An arginine projects from a helix of this bacterial ABM domain-containing protein, with a phenylalanine and several alanines close by and a proline-rich loop just beyond. This surface faces a helical minibinder of 68 residues.

Target sequence: MSTAAERKEQSEMTNFVLINPFEVPDEVGDDRFLEGWGRAADYMRSQRGFVGSRLHRAVSPDPRFRFVNVAEWASPQDFRAAVTSPEFRAMAAGTPPNHPALYEVVRVV

Starting binder: MEGLTPEEQFEALVAEEVGGAEDEEALEEAMREIYRFIRENDAPDLVKRAEWAYSNMLGLLALMQEPQ

Predicted complex (target, then binder):
């Protein structure tokens, strides 16, 4: 039976999540935004501790956040190293307004 | 930046100057360069994008600090 120990172990392996909602203005088309996100994803894919990422497009009408990225990291330290690099900082500077933060998992159902 | 549009030149300058800023003092120096570019190229429509760059990098600098 899938046990509480297995769920706890899985949670501990990937229990840090970066959640980043983007306020993408209407004048920035989806294709232009996705191209920039793709370059950042190519960079992140090779970084220590990066587990994976999912970019979500809003399906609700008139969204404040047209896109939300959800990425899993093995540790906050790995995340900090990745985002302090000159390569990432150069990409981040030109990005539409966004509000990234790290979260830990506190409940799993 | 031979052959680049003003918008492309702006984007390159932001990536180099703002992206290279490692603290708030460097970020403010970078922003002076960006606003000089905007002024020298009569590109007031780029001011909003300069504000994006500043806000994003302030947020990133904060993320680079350890949580309390």

That arginine is the target's Arg89. The binder's third helix lies against it and reaches the loop around target Pro97, while the first helix covers target Ala90 and Ala93. All structures and binding changes here are computational predictions, not observations.

Each design mutates the working design, the best binder so far, and is compared with it. Mutations carry forward only when they produce a new working design.

## Design 1

What does N56L+L63K do? Binder Asn56 hydrogen-bonds to target Asn98 and the backbone of Thr95, while binder Leu63 rests against target Phe79 and Pro100.

Result: The pair is predicted to be strongly deleterious, and the binder cannot be placed reliably. Leucine lacks asparagine's hydrogen-bonding amide and lysine brings charge to a nonpolar patch, so either could be responsible.

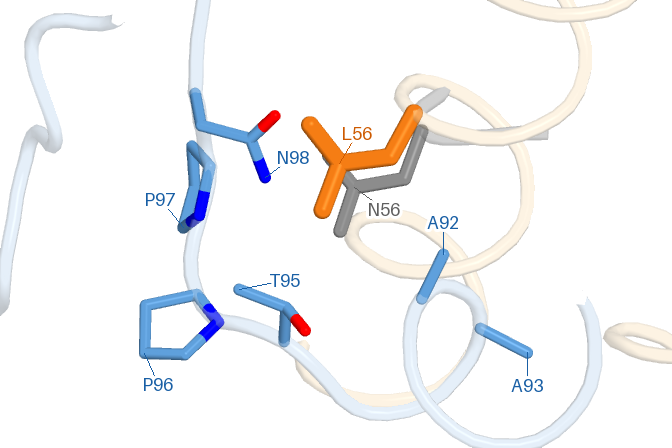
N56L overlaid on the earlier pose near target Thr95 and Asn98, with the old side chain gray, the new one orange and target residues blue. In every panel, a dashed line is a polar contact in that particular model; the text counts only contacts that most of the models share.

## Design 2

How does A15S+R49E fare? Ala15, in the first helix, sits against target Ala90. Arg49, in the third, has no stable partner.

Result: The predicted effect is negative. Glu49 forms a salt bridge with target Arg32, but Ser15 only grazes Ala90. An exposed salt bridge may be worth less than the nonpolar contact given up.

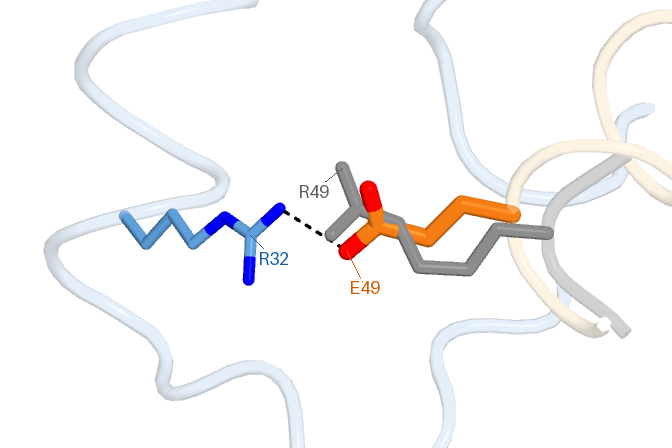
R49E beside target Arg32.

## Design 3

What follows from V14L+A53G+S55F? Binder Val14 rests on target Ala93, which binder Ala53 just brushes. Ser55 makes no lasting contact.

Result: The combination is predicted to be strongly beneficial and becomes the working design. Leu14 and Gly53 touch target Ala93 only lightly, and Phe55 has no steady partner in this model. Binder Leu63 trades its contact with target Pro100 for a hydrogen bond to Arg80 involving backbone. These small shifts neither explain the gain nor single out a mutation.

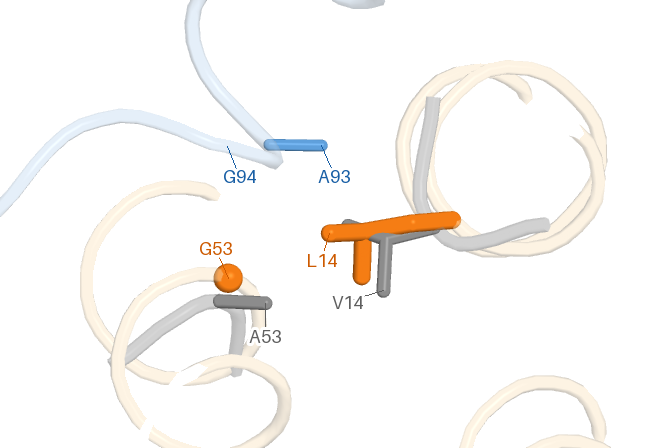
V14L and A53G near target Ala93 and Gly94.

## Design 4

What about R49Q+G53A+L63M? In the third helix, Arg49 now lies near the like-charged target Arg32, Gly53 skims target Ala93, and Leu63 has its backbone bond with target Arg80.

Result: The predicted effect is strongly negative, although Gln49 removes the like-charge pairing. Ala53 presses on target Ala93, Met63 meets target Val83, and binder Asn56 loses a bond to the backbone of target Asn98. The restored methyl at 53 may hold the helix slightly off the loop.

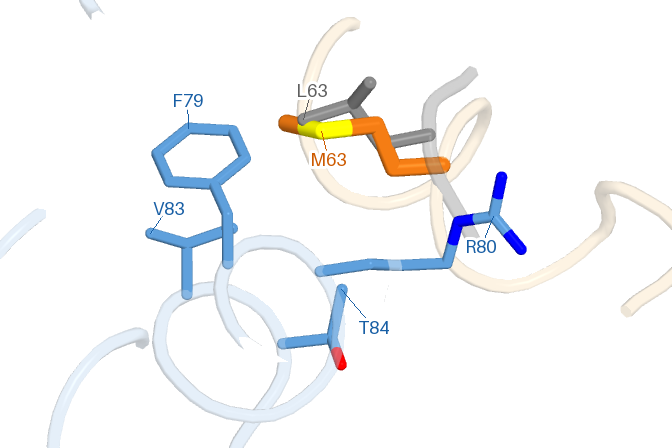
L63M among target Phe79, Arg80, Val83 and Thr84.

## Design 5

How does the binder respond to W52R+M57Q? Its Trp52 nestles among target Pro25, Val28, Pro96 and Pro97, and its Met57 lies along target Arg89.

Result: This is predicted to be strongly deleterious, with no dependable bound arrangement. Both mutations put polar groups where there was hydrophobic packing, and the broad tryptophan ring is plausibly the larger loss.

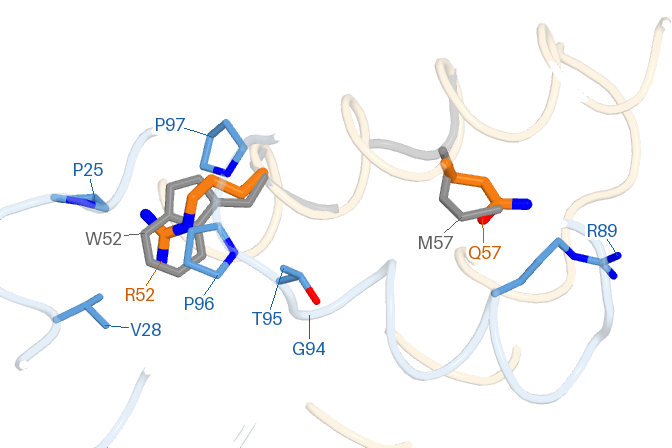
W52R and M57Q overlaid on the earlier pose, near target Pro25, Val28, Arg89, Pro96 and Pro97.

## Design 6

What comes of R32E+Y54R? Neither the binder's own Arg32, in the second helix, nor its Tyr54, in the third, steadily touches the target.

Result: The predicted effect is positive, and this becomes the working design. The new residues also stay off the target, so contacts offer no explanation. An effect on the binder's own fold or charge distribution is possible.

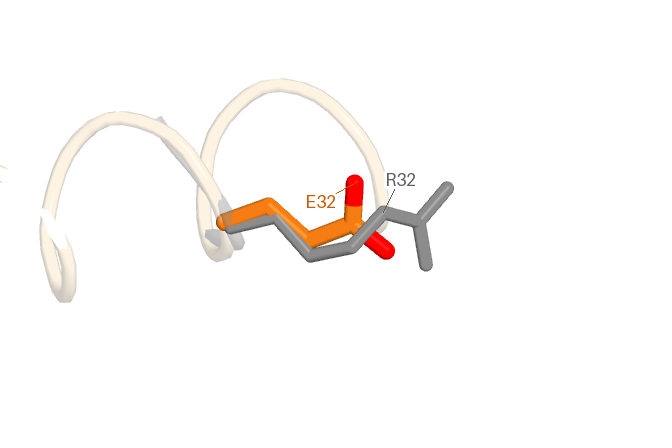
R32E on the binder, with no target residue close enough to draw.

## Design 7

Where does L14R+A21V+W52Y lead? Binder Leu14 now packs against target Ala93, Ala21 in a binder loop grazes target Arg89, and Trp52 occupies its proline-lined site.

Result: The trio is predicted to be deleterious. Arg14 and Val21 gain backbone-mediated hydrogen bonds with target Ala93 and Arg89, respectively. However, Tyr52 keeps only Pro25 and Pro97, and binder Glu22 loses a salt bridge to Arg89. The smaller ring probably fills the site less well.

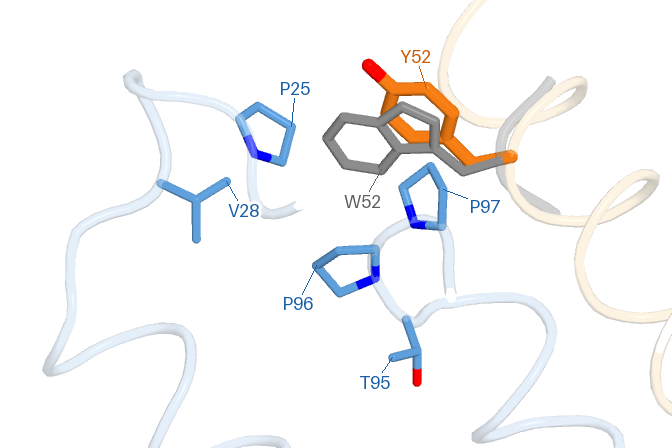
W52Y among target Pro25, Val28, Pro96 and Pro97.

## Design 8

What is the effect of E7Y+W52Q? Glu7, in the first helix, has no regular partner, whereas Trp52 spans target Val28 and the surrounding prolines.

Result: It is predicted to be strongly negative. Tyr7 stays clear of the target, Gln52 retains only Pro97, and binder Val18 and Glu22 lose their contacts. Together with the arginine and tyrosine variants, this suggests that position 52 needs a large nonpolar face.

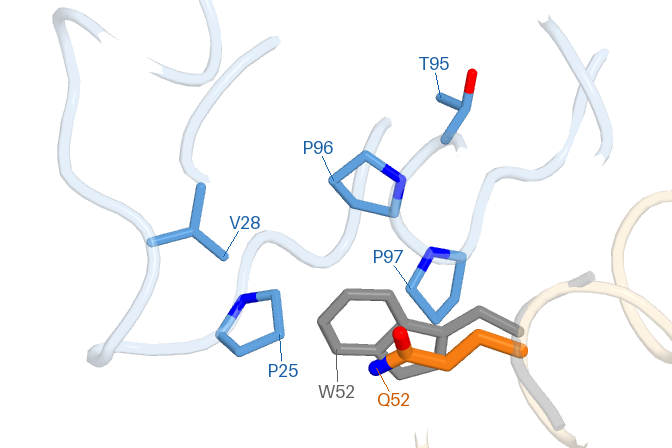
W52Q near target Pro25, Val28, Pro96 and Pro97.

## Design 9

How does R49M+L60M compare? Binder Arg49 sits near target Arg32, and binder Leu60 fits against target Val83, Phe88 and Arg89.

Result: These mutations are predicted to be strongly deleterious. Met49 reaches target Gly94, while Met60 keeps Val83 and Phe88 but lets go of Arg89. A flexible, unbranched chain may suit this spot poorly, though losing Arg49 could also matter.

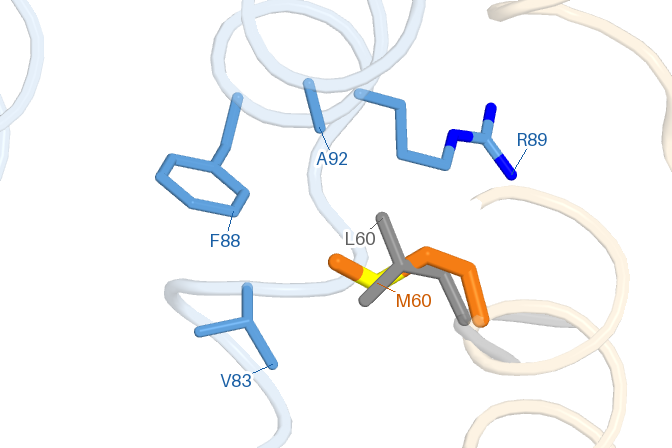
L60M among target Val83, Phe88, Arg89 and Ala92.

## Design 10

What happens with F55A+L60Q+E66P? In the working design, Phe55 now lies on target Pro97 and His99. Leu60 covers the patch around target Phe88, and Glu66, in the binder's tail, has a backbone hydrogen bond with target Arg80.

Result: A strongly negative effect is predicted. Ala55 and Pro66 hold no contacts, Gln60 shifts to target Phe88 and Ala92, and binder Asn56 loses bonds to the backbone of target Pro96 and Asn98. Removing hydrophobic support on both sides of Asn56 may loosen it.

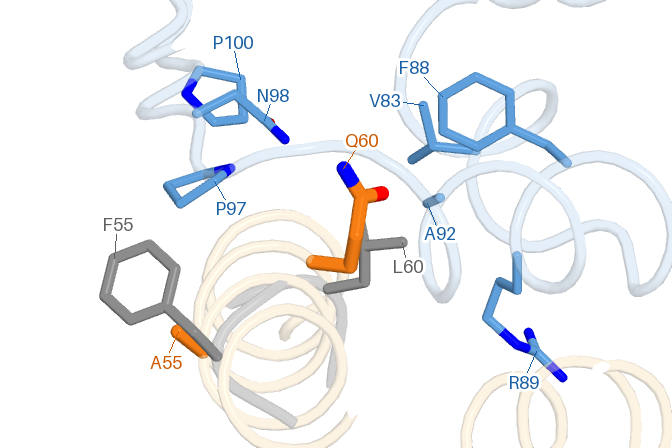
L60Q and F55A near target Val83, Phe88, Arg89 and Pro97.

## Design 11

What does M57Q+P67E change? Binder Met57 leans on target Arg89, and Pro67 in the tail has no settled contact.

Result: The change is predicted to be deleterious. Gln57 scarcely reaches Arg89 and Glu67 finds no partner, although binder Ala21 gains a backbone bond with Arg89. Methionine likely suits the hydrocarbon stem of that arginine better than an amide does.

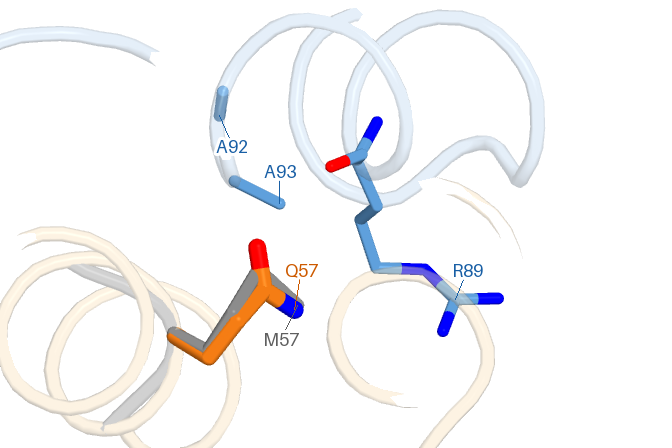
M57Q beside target Arg89, Ala92 and Ala93.

## Design 12

How does the first helix take L14Y+A15L? Its Leu14 and Ala15 cover target Ala93 and Ala90, respectively.

Result: The predicted effect is strongly negative. Tyr14 extends to target Ala90 and Leu15 to Pro86, but binder Val18 leaves Ala93, Glu22 loses its salt bridge, and Trp52 loses target Val28. The added bulk seems to displace existing contacts.

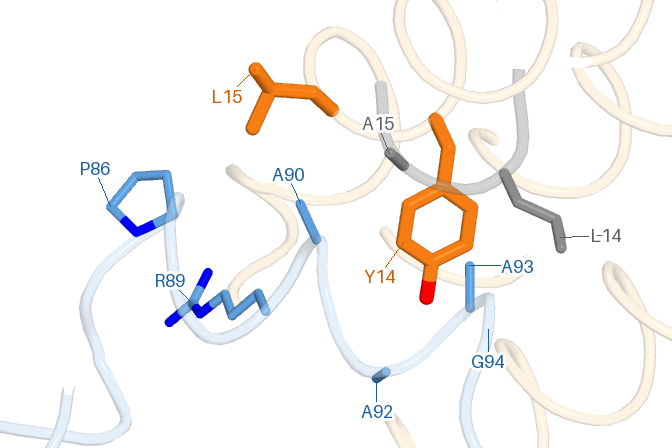
L14Y and A15L against target Pro86, Ala90 and Ala93.

## Design 13

What should we expect from F55L+M64Q+Q68E? Binder Phe55 covers target Pro97 and His99, Met64 lies against target Thr84 and Arg89, and the terminal Gln68 rests on target Arg80.

Result: The set is predicted to be strongly deleterious. Leu55 loses hold of the loop, Gln64 keeps only Thr84, and Glu68 merely brushes target Gln77. Binder Asn56 also loses its bond to target Pro96. Packing thins at every mutated position, so the cost may be shared.

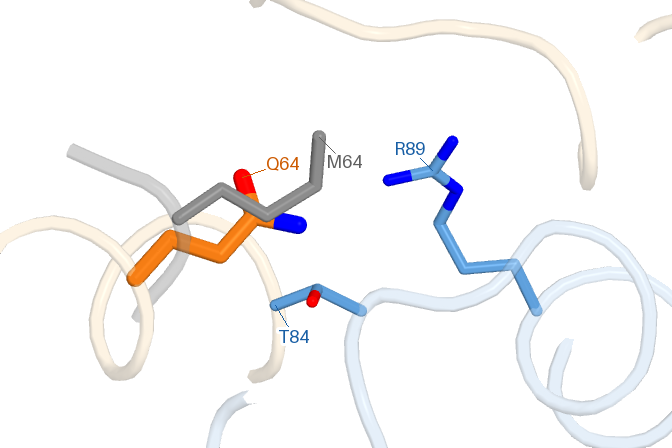
M64Q beside target Thr84 and Arg89.

## Design 14

How does G53P+E66Y turn out? Binder Gly53 lies just within reach of target Ala93, and Glu66 has its backbone bond with target Arg80.

Result: The predicted effect is strongly negative. Pro53 packs against Ala93, and Tyr66 makes only glancing contact with Arg80. Proline cannot donate the backbone hydrogen bond a helix needs, so it may distort the helix carrying Trp52 and Asn56.

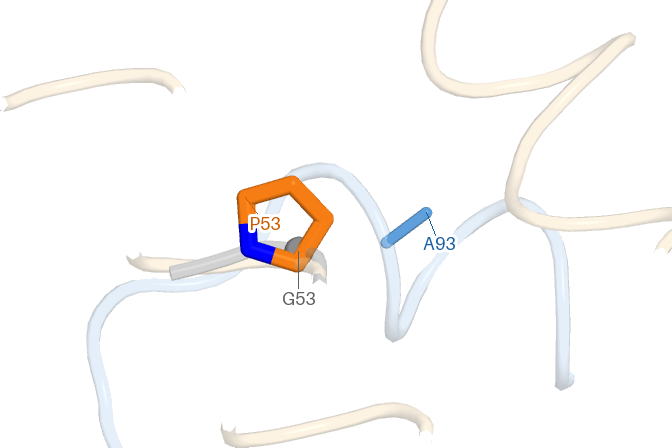
G53P next to target Ala93.

## Design 15

What does L63M+E66R bring? Binder Leu63 and Glu66 both make backbone hydrogen bonds with target Arg80.

Result: The pair is predicted to be neutral, and the working design stands. Both bonds survive, and Met63 adds packing on target Phe79. Bonds made through backbone can persist when side chains change, which may explain why even a charge reversal is tolerated.

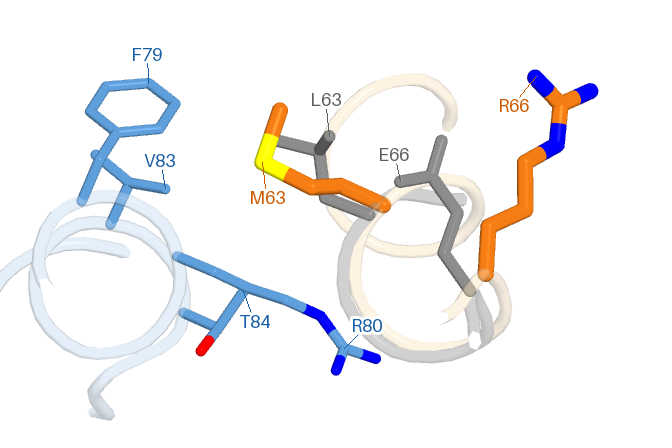
L63M and E66R near target Phe79, Arg80, Val83 and Thr84.

## Design 16

What results from G53A+F55K? In the third helix, Gly53 skims target Ala93, and Phe55 rests on target Pro97 and His99.

Result: This is predicted to be strongly deleterious. Ala53 hardly touches Ala93, Lys55 has no stable contact, and binder Asn56 loses its bond to the backbone of target Ala92. Like alanine and leucine, lysine lacks the flat ring that appears to suit this loop, though Ala53 may contribute.

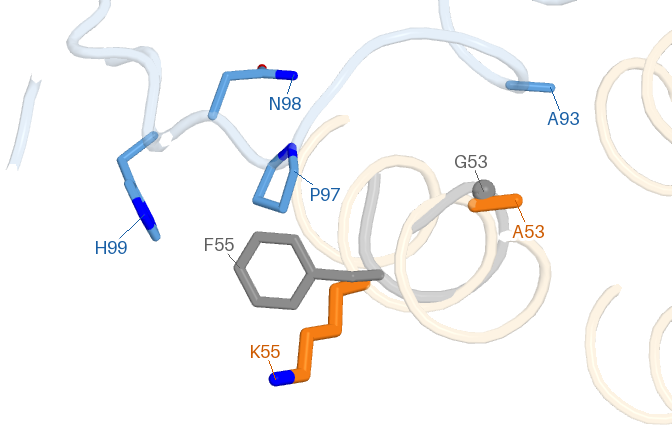
F55K and G53A near target Ala93, Pro97 and His99.

## Design 17

How about L60V+L63M? Binder Leu60 contacts target Val83, Phe88 and Arg89, and Leu63 has its backbone bond with target Arg80.

Result: The predicted effect is neutral, so neither mutation is kept. Val60 settles on target Thr84 and Arg89, while Met63 takes up Val83. Unlike methionine or glutamine at 60, valine is branched and nonpolar and keeps Arg89, and Met63 may compensate for its smaller size.

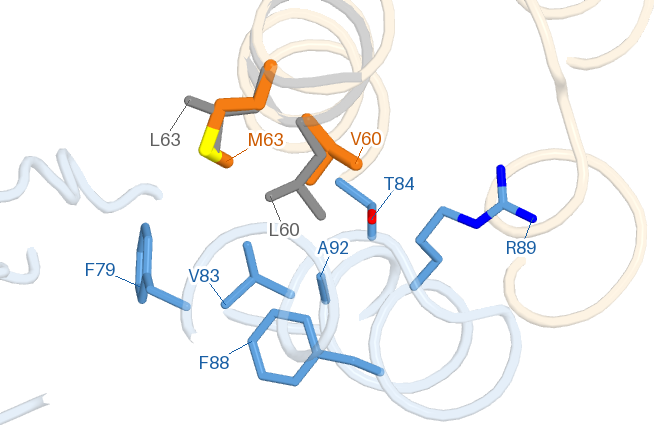
L60V and L63M among target Phe79, Val83, Thr84, Phe88 and Arg89.

## Design 18

What does L14W+K48G do? Binder Leu14 sits on target Ala93, and Lys48, in the third helix, forms a salt bridge with target Glu27.

Result: The mutations are predicted to be deleterious. Trp14 covers target Ala90 and Ala93 and hydrogen-bonds to the backbone of Arg89, but binder Ala15, Val18 and Leu60 lose packing. Gly48 gives up the salt bridge and may weaken its helix. Crowding and the lost charge pair could both count.

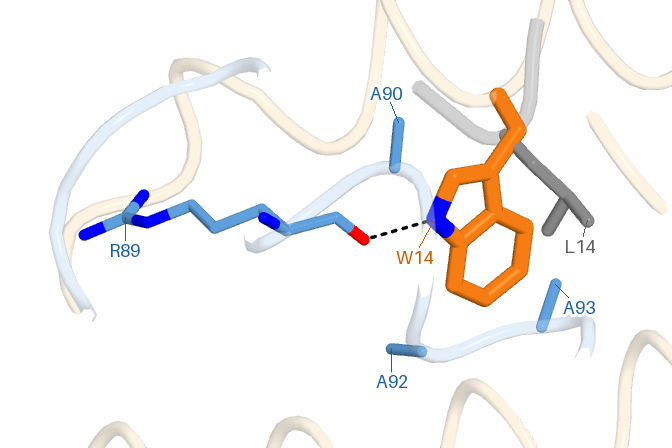
L14W near target Arg89, Ala90 and Ala93, with the old binder overlaid on the new pose.

## What the predictions favor

The best binder is design 6, carrying V14L+R32E+A53G+Y54R+S55F. It is predicted to bind far better than the start, with a confidently modelled interface.

Final binder: MEGLTPEEQFEALLAEEVGGAEDEEALEEAMEEIYRFIRENDAPDLVKRAEWGRFNMLGLLALMQEPQ

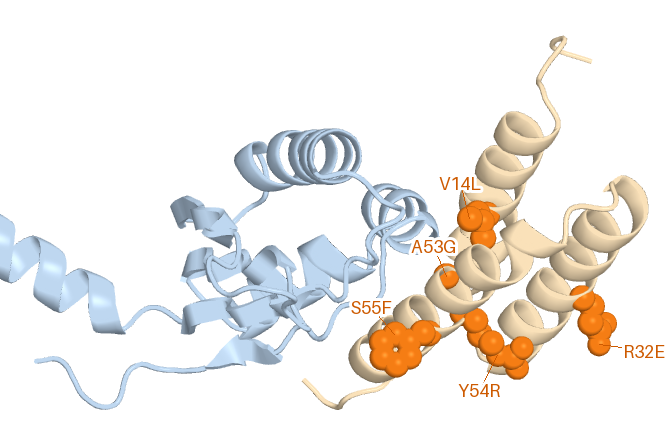
The final complex, with the target pale blue, the binder pale orange and side chains that differ from the start as orange spheres.

Because mutations came in groups, preferences at single positions are inferences. The predictions favor an interface carried by the binder's third helix: tryptophan at 52 among the target's prolines, glycine at 53 near target Ala93, phenylalanine at 55 over target Pro97 and His99, and asparagine at 56 bonding to the target backbone. Around target Arg89, they favor methionine at 57 and 64 and a branched hydrophobic residue at 60.

In the first helix, modest nonpolar side chains at 14, 15 and 18 suit the target's alanines. Binder Glu22 and Lys48 add salt bridges to target Arg89 and Glu27, while positions 63 and 66 allow some variation.

The predictions argue against bulky residues at 14 and 15, proline at 53, smaller rings or non-aromatic residues at 52 and 55, and polar replacements at 57, 60 and 64. Nor do they reward replacing binder Arg49, despite the like charge of target Arg32 nearby.